# Fitting a helical minibinder to a Bursaphelenchus UBC domain

This site poses a problem of mixed chemistry: a binder must cover exposed hydrophobic side chains on a sheet while accommodating the charges and backbone groups around them. The target is a UBC core domain-containing protein from Bursaphelenchus, and the binder meets it with two helices. All structures and binding effects here are computed estimates that experiments would have to confirm.

Target sequence: MDIPCGTIPNESPSIASSRLLAEANFLKENPIEDCEAFPQFDDIMKWTAVVRGPKGSYYEGGTFFFEMHFSKDYPHIPPLLVFLTRIYHPRINVKGEIDLPMLNQLTWNPCGTVGDVLKGVRALLMEKIEEDDDKQEETIAREWTKRFAC

Starting binder: RRRRRFRGGDGDGGDGEALRRFLETISRLLRQLLRLQRQLPDALKDVRAAADDDDGDDDEIDEKYRFVQQLLRREYEVVRIILQIIRYFFQ

In silico complex, binder last:
């Protein structure tokens, strides 16, 4: 192993990385129930999140993982979220990409935090699937939760 | 109504609660890992059965292989996440 030239890479800390370090410390001190989120070891701009399926939802009992990818323009540009756990939800596609309104660049609030995003994801999982004739979508969502998130 | 203090001492309550959350999350991840590991032998038997079927076709064999690959990829991801949690909360 090379002798460390310092404790940080050659890049100067960005505004985004400084903000994300503060948010990580804040979440450690103020945890959100049924949610964990933290930066990955070697990349403050890439986070892992663990969210439990909300009680009463189709996802109850499940444990779901997604990544959050931040750009150097954070917090002015929202993070990109990618679900790693397979999930059946009309707003989450097969690639794990999520259609969460707060993450739209046109409506994103730069004062929003990672904690707000976690709460937004849980709220999305609480939504009932509209126009679900004979509860076919609910049945699939519950079956996928048992198969892939338990 | 439940209007009492939600968290008691700032330091003491936080330490015990954080440990409990950590252990619960790890436990759930370990259960997922065990379920994935238990599925692998049956998935491998399905691949062999598809390959031995005289009337089987390559598309069926490919589907069974993809399922095995999916199980292995998922197992790797769960282990990686467990290690990330341990590393982050033990530093």
């Amino acid at each position: 192993m090379d002798i460390p030239c310092g404790t940080i890479p050659n890049e100067s800390p960005s505004i985004a990385s400084s903000r994300l370090l503060a948010e990580a410390n804040f979440l450690k001190e103020n945890p959100i129930e049924d949610c964990e989120a933290f930066p990955q070891f070697d990349d403050i701009m890439k986070w892992t999140a663990v969210v439990r399926g909300p009680k009463g939802s189709y996802y109850e009992g499940g444990t779901f993982f997604f990544e959050m990818h931040f750009s150097k323009d954070y917090p002015h540009i929202p993070p990109l979220l990618v679900f790693l756990t397979r999930i059946y939800h009309p707003r989450i596609n097969v690639k794990g990409e999520i259609d969460l309104p707060m993450l739209n660049q046109l409506t994103w609030n730069p004062c929003g935090t990672v904690g707000d995003v976690l709460k937004g994801v849980r709220a999305l999982l609480m939504e009932k699937i509209e126009e679900d004739d004979d509860k076919q979508e609910e049945t699939i969502a519950r079956e996928w939760t048992k198969r892939f998130a338990c | 109504r439940r209007r009492r203090r939600f968290r008691g001492g700032d330091g003491d309550g936080g330490d015990g609660e954080a440990l409990r959350r950590f252990l619960e999350t790890i436990s759930r991840l370990l259960r997922q890992l065990l379920r994935l590991q238990r599925q692998l032998p049956d998935a491998l038997k399905d691949v062999r059965a598809a390959a031995d079927d005289d009337d089987g076709d390559d598309d069926e064999i490919d589907e069974k292989y993809r399922f095995v690959q999916q199980l292995l990829r998922r197992e790797y991801e769960v282990v990686r996440i467990i290690l990330q949690i341990i590393r982050y909360f033990f530093q």

## Facing the target's strands

Which direction does predicted binding move with Q84Y?

Result: Sharply downward. Binder Q84, on the second helix, lies against target F38 and Q40 and hydrogen-bonds to T48. The tyrosine mutant has no reliable pose, suggesting that a rigid ring suits this spot less than a flexible amide.

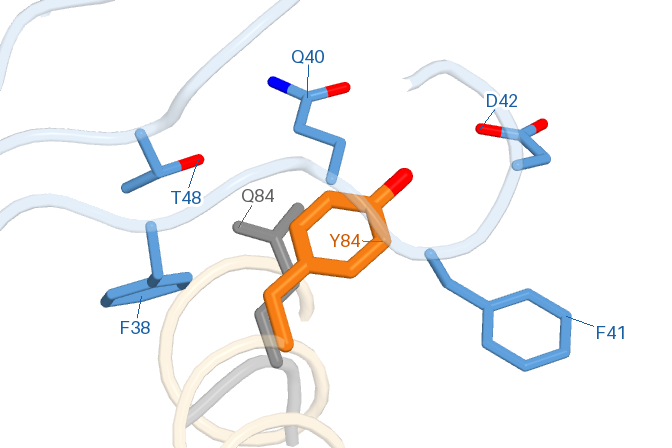
Q84Y beside target F38, Q40, F41, D42 and T48, with the old side chain gray, the new one orange and target residues blue. Dashes in these pictures mark polar contacts in a single prediction; the text goes by what most predictions agree on, which may be fewer bonds.

What would you expect R74L with Q84F to do to binding?

Result: Probably weaken it. Binder R74 only grazes target F148 at this stage, while phenylalanine at 84 cannot make glutamine's hydrogen bond to target T48. No convincing pose emerges, and either mutation could be responsible.

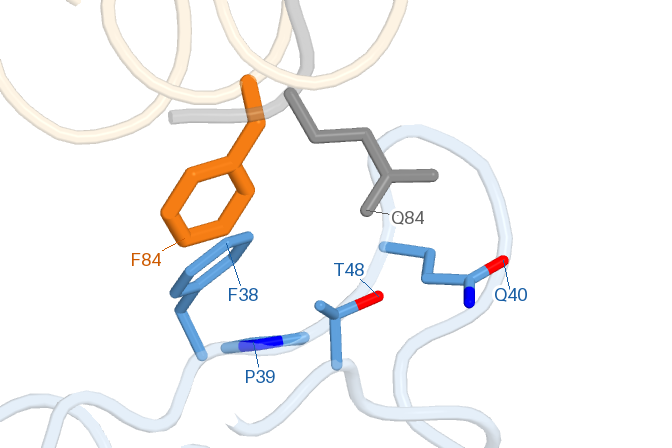
Q84F, laid onto the earlier pose, with target F38, P39, Q40 and T48.

If we make T25I, do we lose affinity?

Result: Yes, predicted affinity falls. Binder T25, on the first helix, just brushes target E36 and V50. Isoleucine adds hydrophobic bulk, but the mutant cannot be placed with confidence, so contacts offer no explanation.

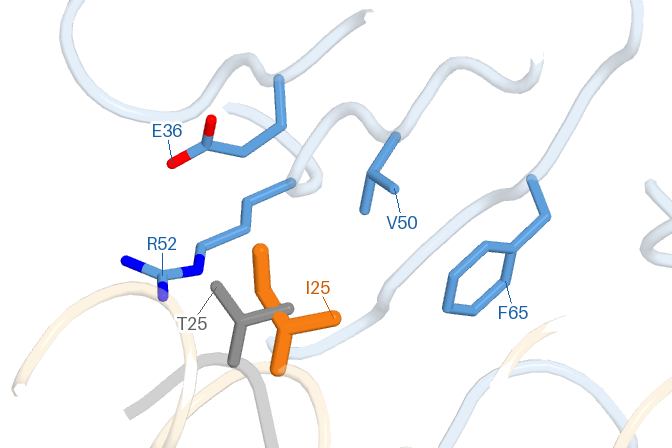
T25I with target E36, V50, R52 and F65.

## The two ends of the second helix's footprint

Which way does modelled binding move with Q70Y?

Result: Strongly upward. Binder Q70 hardly reaches target R86, whereas tyrosine rests against R86 and F148 and hydrogen-bonds to both backbones. A ring tipped with a hydroxyl seems well suited to bridging this loop and helix. Binder F67 also gains contact with target R147, although R21 and Q32 give up some backbone bonds. This mutant becomes the best design so far, and Y70 is carried forward.

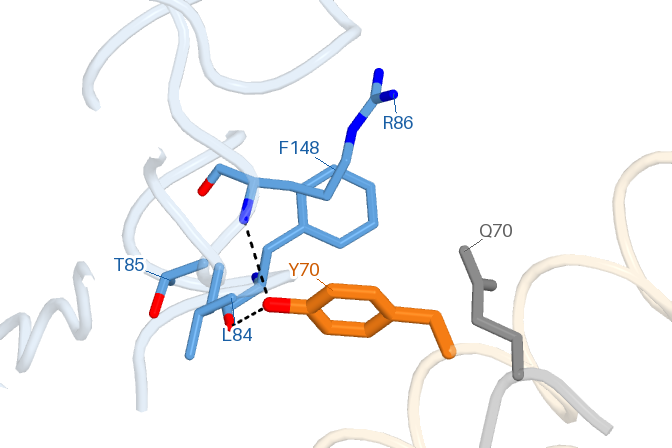
Q70Y with target L84, T85, R86 and F148.

What should Y88L do to the strength of binding?

Result: Probably weaken it greatly. Binder Y88 spans target K28, F38 and P39, while leucine reaches only F38. Nearby, binder Q84 loses its hold on target Q40 and T48. The ring may help seat this whole end of the helix.

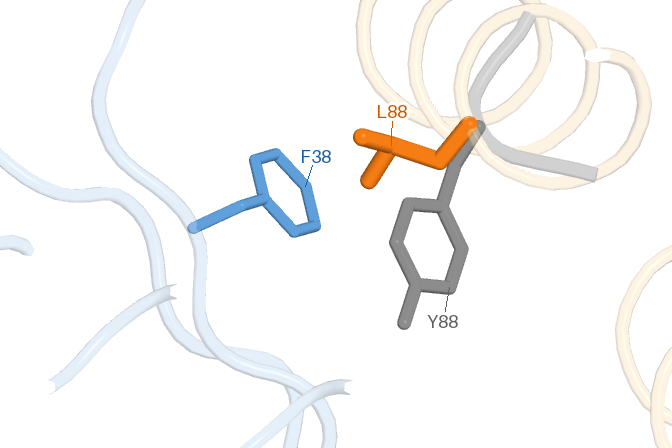
Y88L beside target F38, with the old binder laid onto the new pose.

Do we lose affinity with Y70D and I81N together?

Result: No, predicted affinity is about the same. Yet neither new residue touches the target steadily: position 70 leaves target R86 and F148, and 81 leaves T48 and F65. The binder takes a different pose, so the tie does not show that Y70 and I81 are dispensable in the earlier one. Neither mutation is kept.

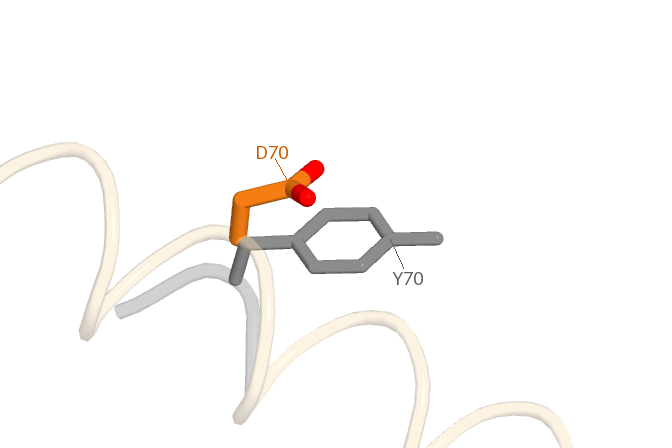
Y70D, with the old binder laid onto the new pose and no target residue near enough to draw.

## Across the sheet and its borders

In which direction does E77I move predicted binding?

Result: Nowhere; it stays about flat. Binder E77 lies on target F65 and L84, and isoleucine does likewise. Glutamate's carbon stem may already supply the useful contact. Gains elsewhere, including binder I81 meeting target V50, bring no clear advantage, and E77 stays.

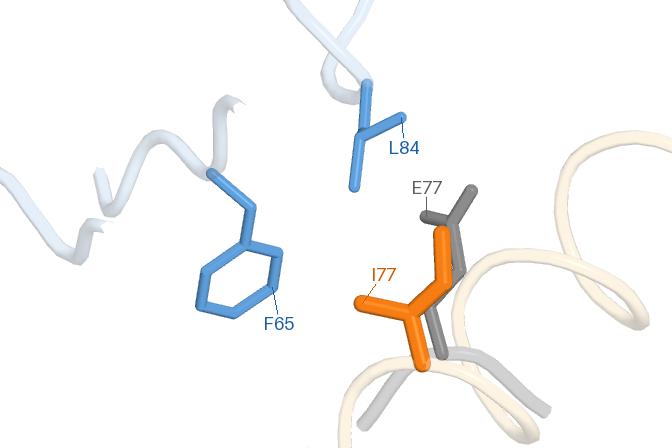
E77I with target F65 and L84.

What would you expect from A18G combined with Y88A?

Result: Probably weaker binding. Binder A18 only skims target K28, and glycine makes no lasting contact. Alanine at 88 gives up the packing on target K28, F38 and P39, making just a backbone hydrogen bond to K28. As with Y88L, binder Q84 loses its bond to target T48, though glycine could also contribute by loosening the first helix.

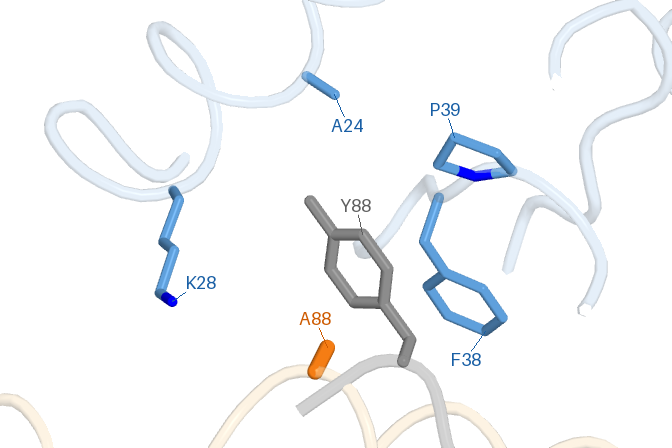
Y88A with target A24, K28, F38 and P39.

If we make R74H, does affinity suffer?

Result: Yes, it is predicted to fall. In the best design so far, binder R74 hydrogen-bonds to target T85 and the backbones of T63 and A149, while lying against F65 and A149. Histidine keeps only the F65 contact, and binder Y70 loses its bond to target F148. Arginine's reach and multiple donors appear to matter.

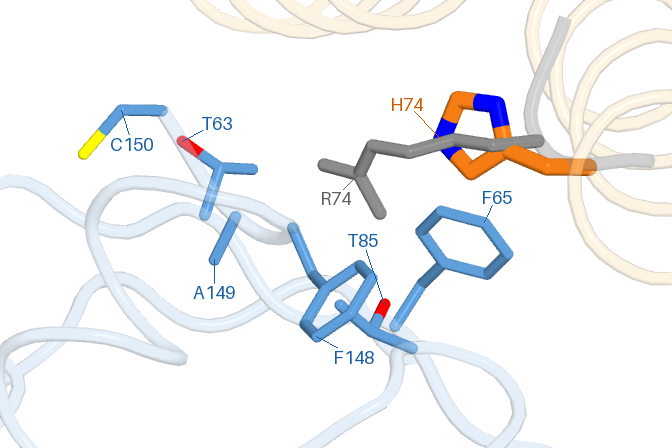
R74H with target T63, F65, T85, F148, A149 and C150.

Where does computed binding go with I85V?

Result: Downward. Both binder side chains touch target F38, but with the shorter valine the pose shifts and binder F67 leaves target R147. A new salt bridge from binder E24 to target R52 does not make up the difference. Isoleucine's extra carbon may help set the helix's position.

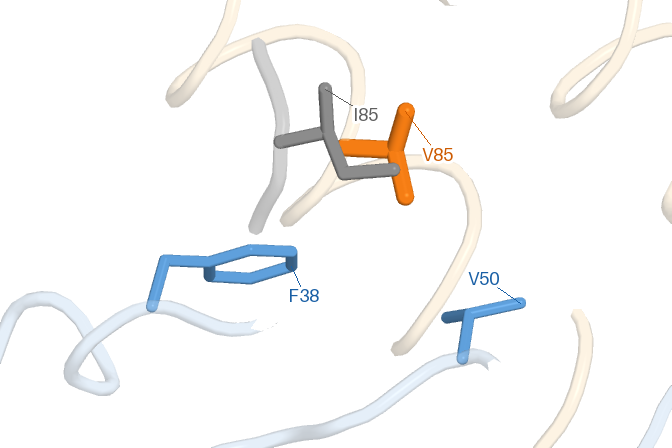
I85V with target F38 and V50.

What effect would you expect F22K to have?

Result: Probably much weaker binding. Binder F22 rests against target E36. Lysine keeps that contact and adds a salt bridge, but binder R21 loses its own bridge to E36. The mutation may merely trade one ion pair for another while sacrificing a hydrophobic ring.

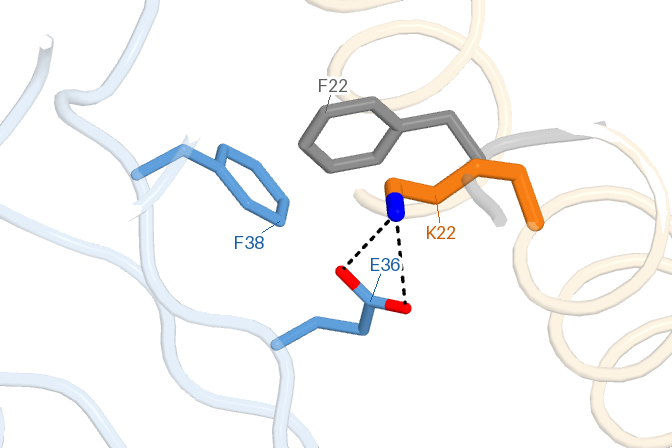
F22K with target E36 and F38.

Does E77L cost us affinity?

Result: No, modelled affinity holds about steady. Leucine covers target F65 and L84, just as glutamate and isoleucine do, so the charge here seems optional. Binder T25 gains a hydrogen bond to target E36 without evident benefit, and the best design so far is unchanged.

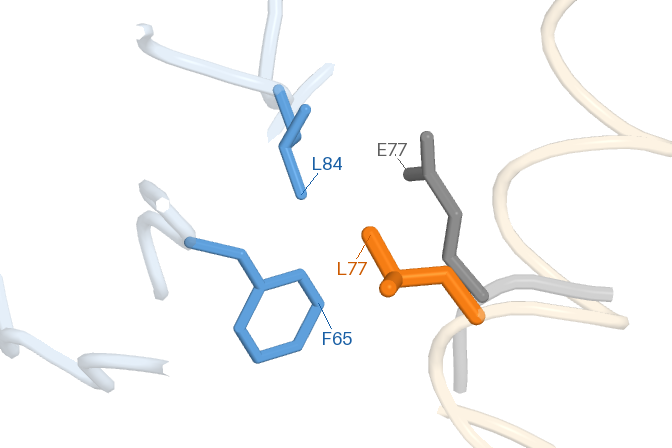
E77L with target F65 and L84.

Which direction does predicted binding take with R74K and Q84L?

Result: Steeply downward. Lysine keeps the charge at binder position 74 but lacks the branched tip that links target T63, T85 and A149. Leucine at 84 cannot hydrogen-bond to target T48. The mutant finds no dependable pose, and the two effects cannot be separated.

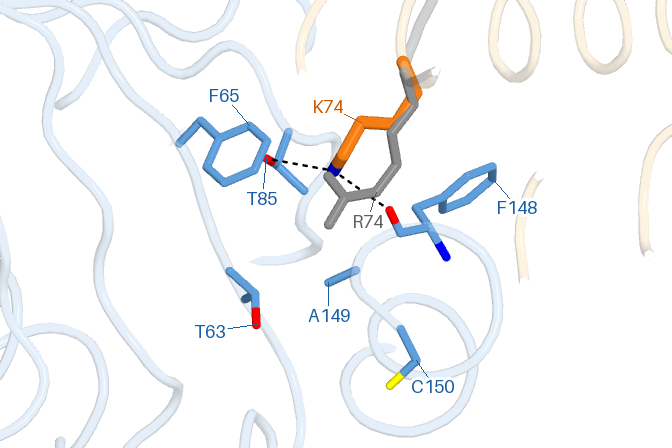
R74K with target T63, F65, T85, F148, A149 and C150.

## The first helix and the site's polar edges

What is Q32E likely to do to binding?

Result: Probably weaken it. Binder Q32 touches and hydrogen-bonds to target T63, whereas glutamate touches C150 instead. Losing the amide donor, or bringing a negative charge near the end of the target chain, could explain the decline.

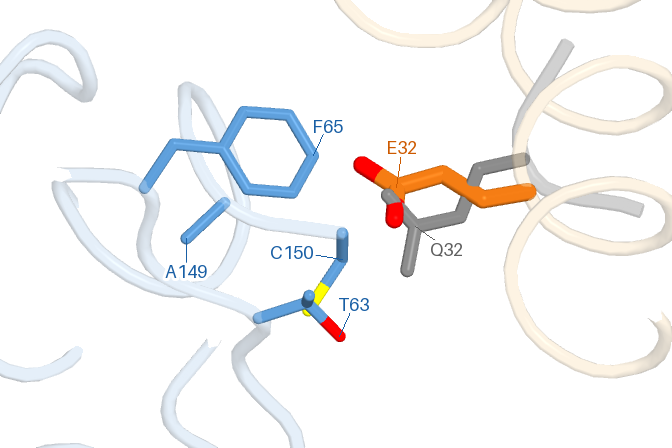
Q32E with target T63, F65, A149 and C150.

If we make R28D and Q84T, do we lose affinity?

Result: Yes, predicted affinity falls a long way. Binder R28 sits close to the like-charged target R52; aspartate forms a salt bridge there and hydrogen-bonds to target T63. Threonine at 84 still touches target F38 and Q40 but loses the bond to T48. That loss fits the other Q84 mutants, though R28D is never tested alone.

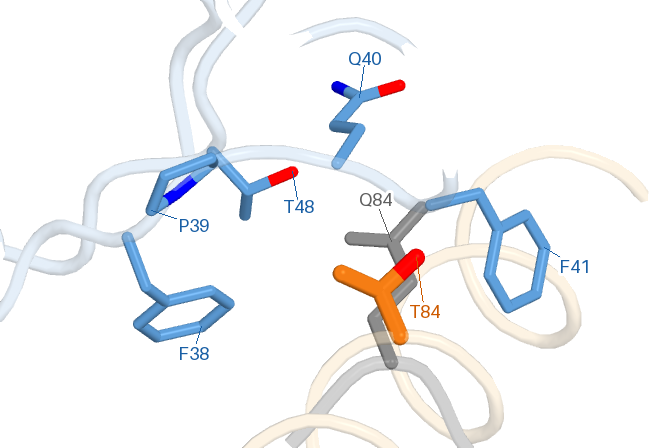
Q84T with target F38, P39, Q40, F41 and T48.

Which way does modelled binding move with T25F and R87Y?

Result: Upward. Binder T25 touches only target E36, while phenylalanine spreads across E36, F38 and V50. Given the T25I outcome on the starting binder, shape may matter more than hydrophobicity alone. Tyrosine at 87 keeps arginine's contact with target F41 and adds packing and a hydrogen bond with D42. Binder I81 gains target V50, while Q32 lets go of T63. Both mutations are carried forward and share the credit.

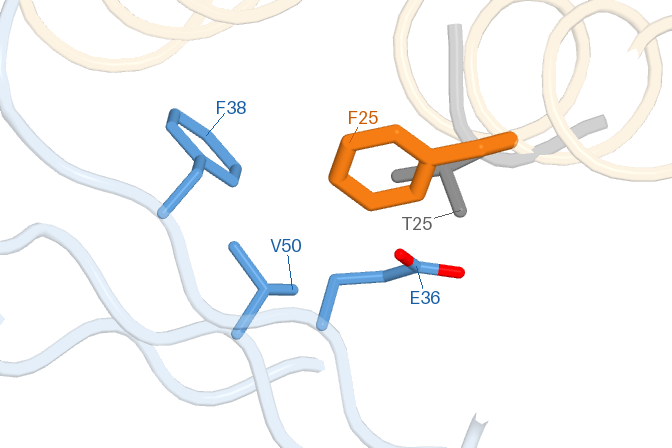
T25F with target E36, F38 and V50.

## What this target wants

The best design overall combines T25F, Q70Y and R87Y. It has a confidently modelled interface and is predicted to bind far better than the starting binder.

Final binder: RRRRRFRGGDGDGGDGEALRRFLEFISRLLRQLLRLQRQLPDALKDVRAAADDDDGDDDEIDEKYRFVQYLLRREYEVVRIILQIIYYFFQ

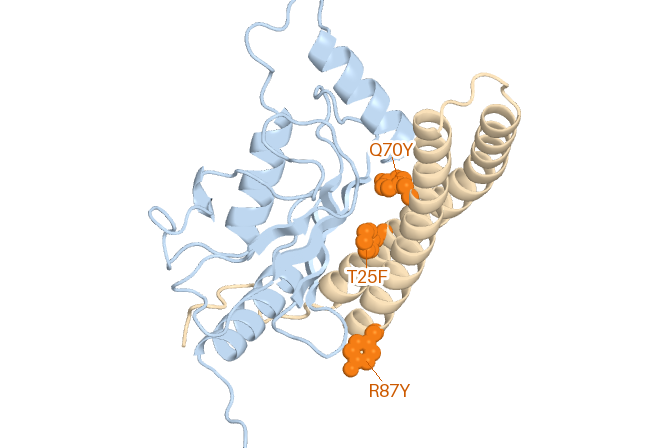
The final complex, with the target pale blue, the binder pale orange and the side chains that differ from the start as orange spheres.

The predictions favor hydrophobic cover for target F38, V50 and F65, supplied by binder F25, L29, V78, I81 and I85. At the ends of the footprint they favor tyrosines: binder Y70 against target R86 and F148, and Y88 against K28, F38 and P39. Binder Y87 beside target F41 and D42 is supported only together with F25.

Among polar contacts, they favor arginine at binder position 74, for target T63, T85 and A149, and glutamine at 84, for T48. Position 77 accepts glutamate, isoleucine or leucine.

They argue against replacing binder Q84 or R74, shrinking I85 or Y88, and placing lysine at 22, isoleucine at 25 or glutamate at 32. A new salt bridge is no assurance of progress, since the mutants that gain one here are all predicted to bind more weakly.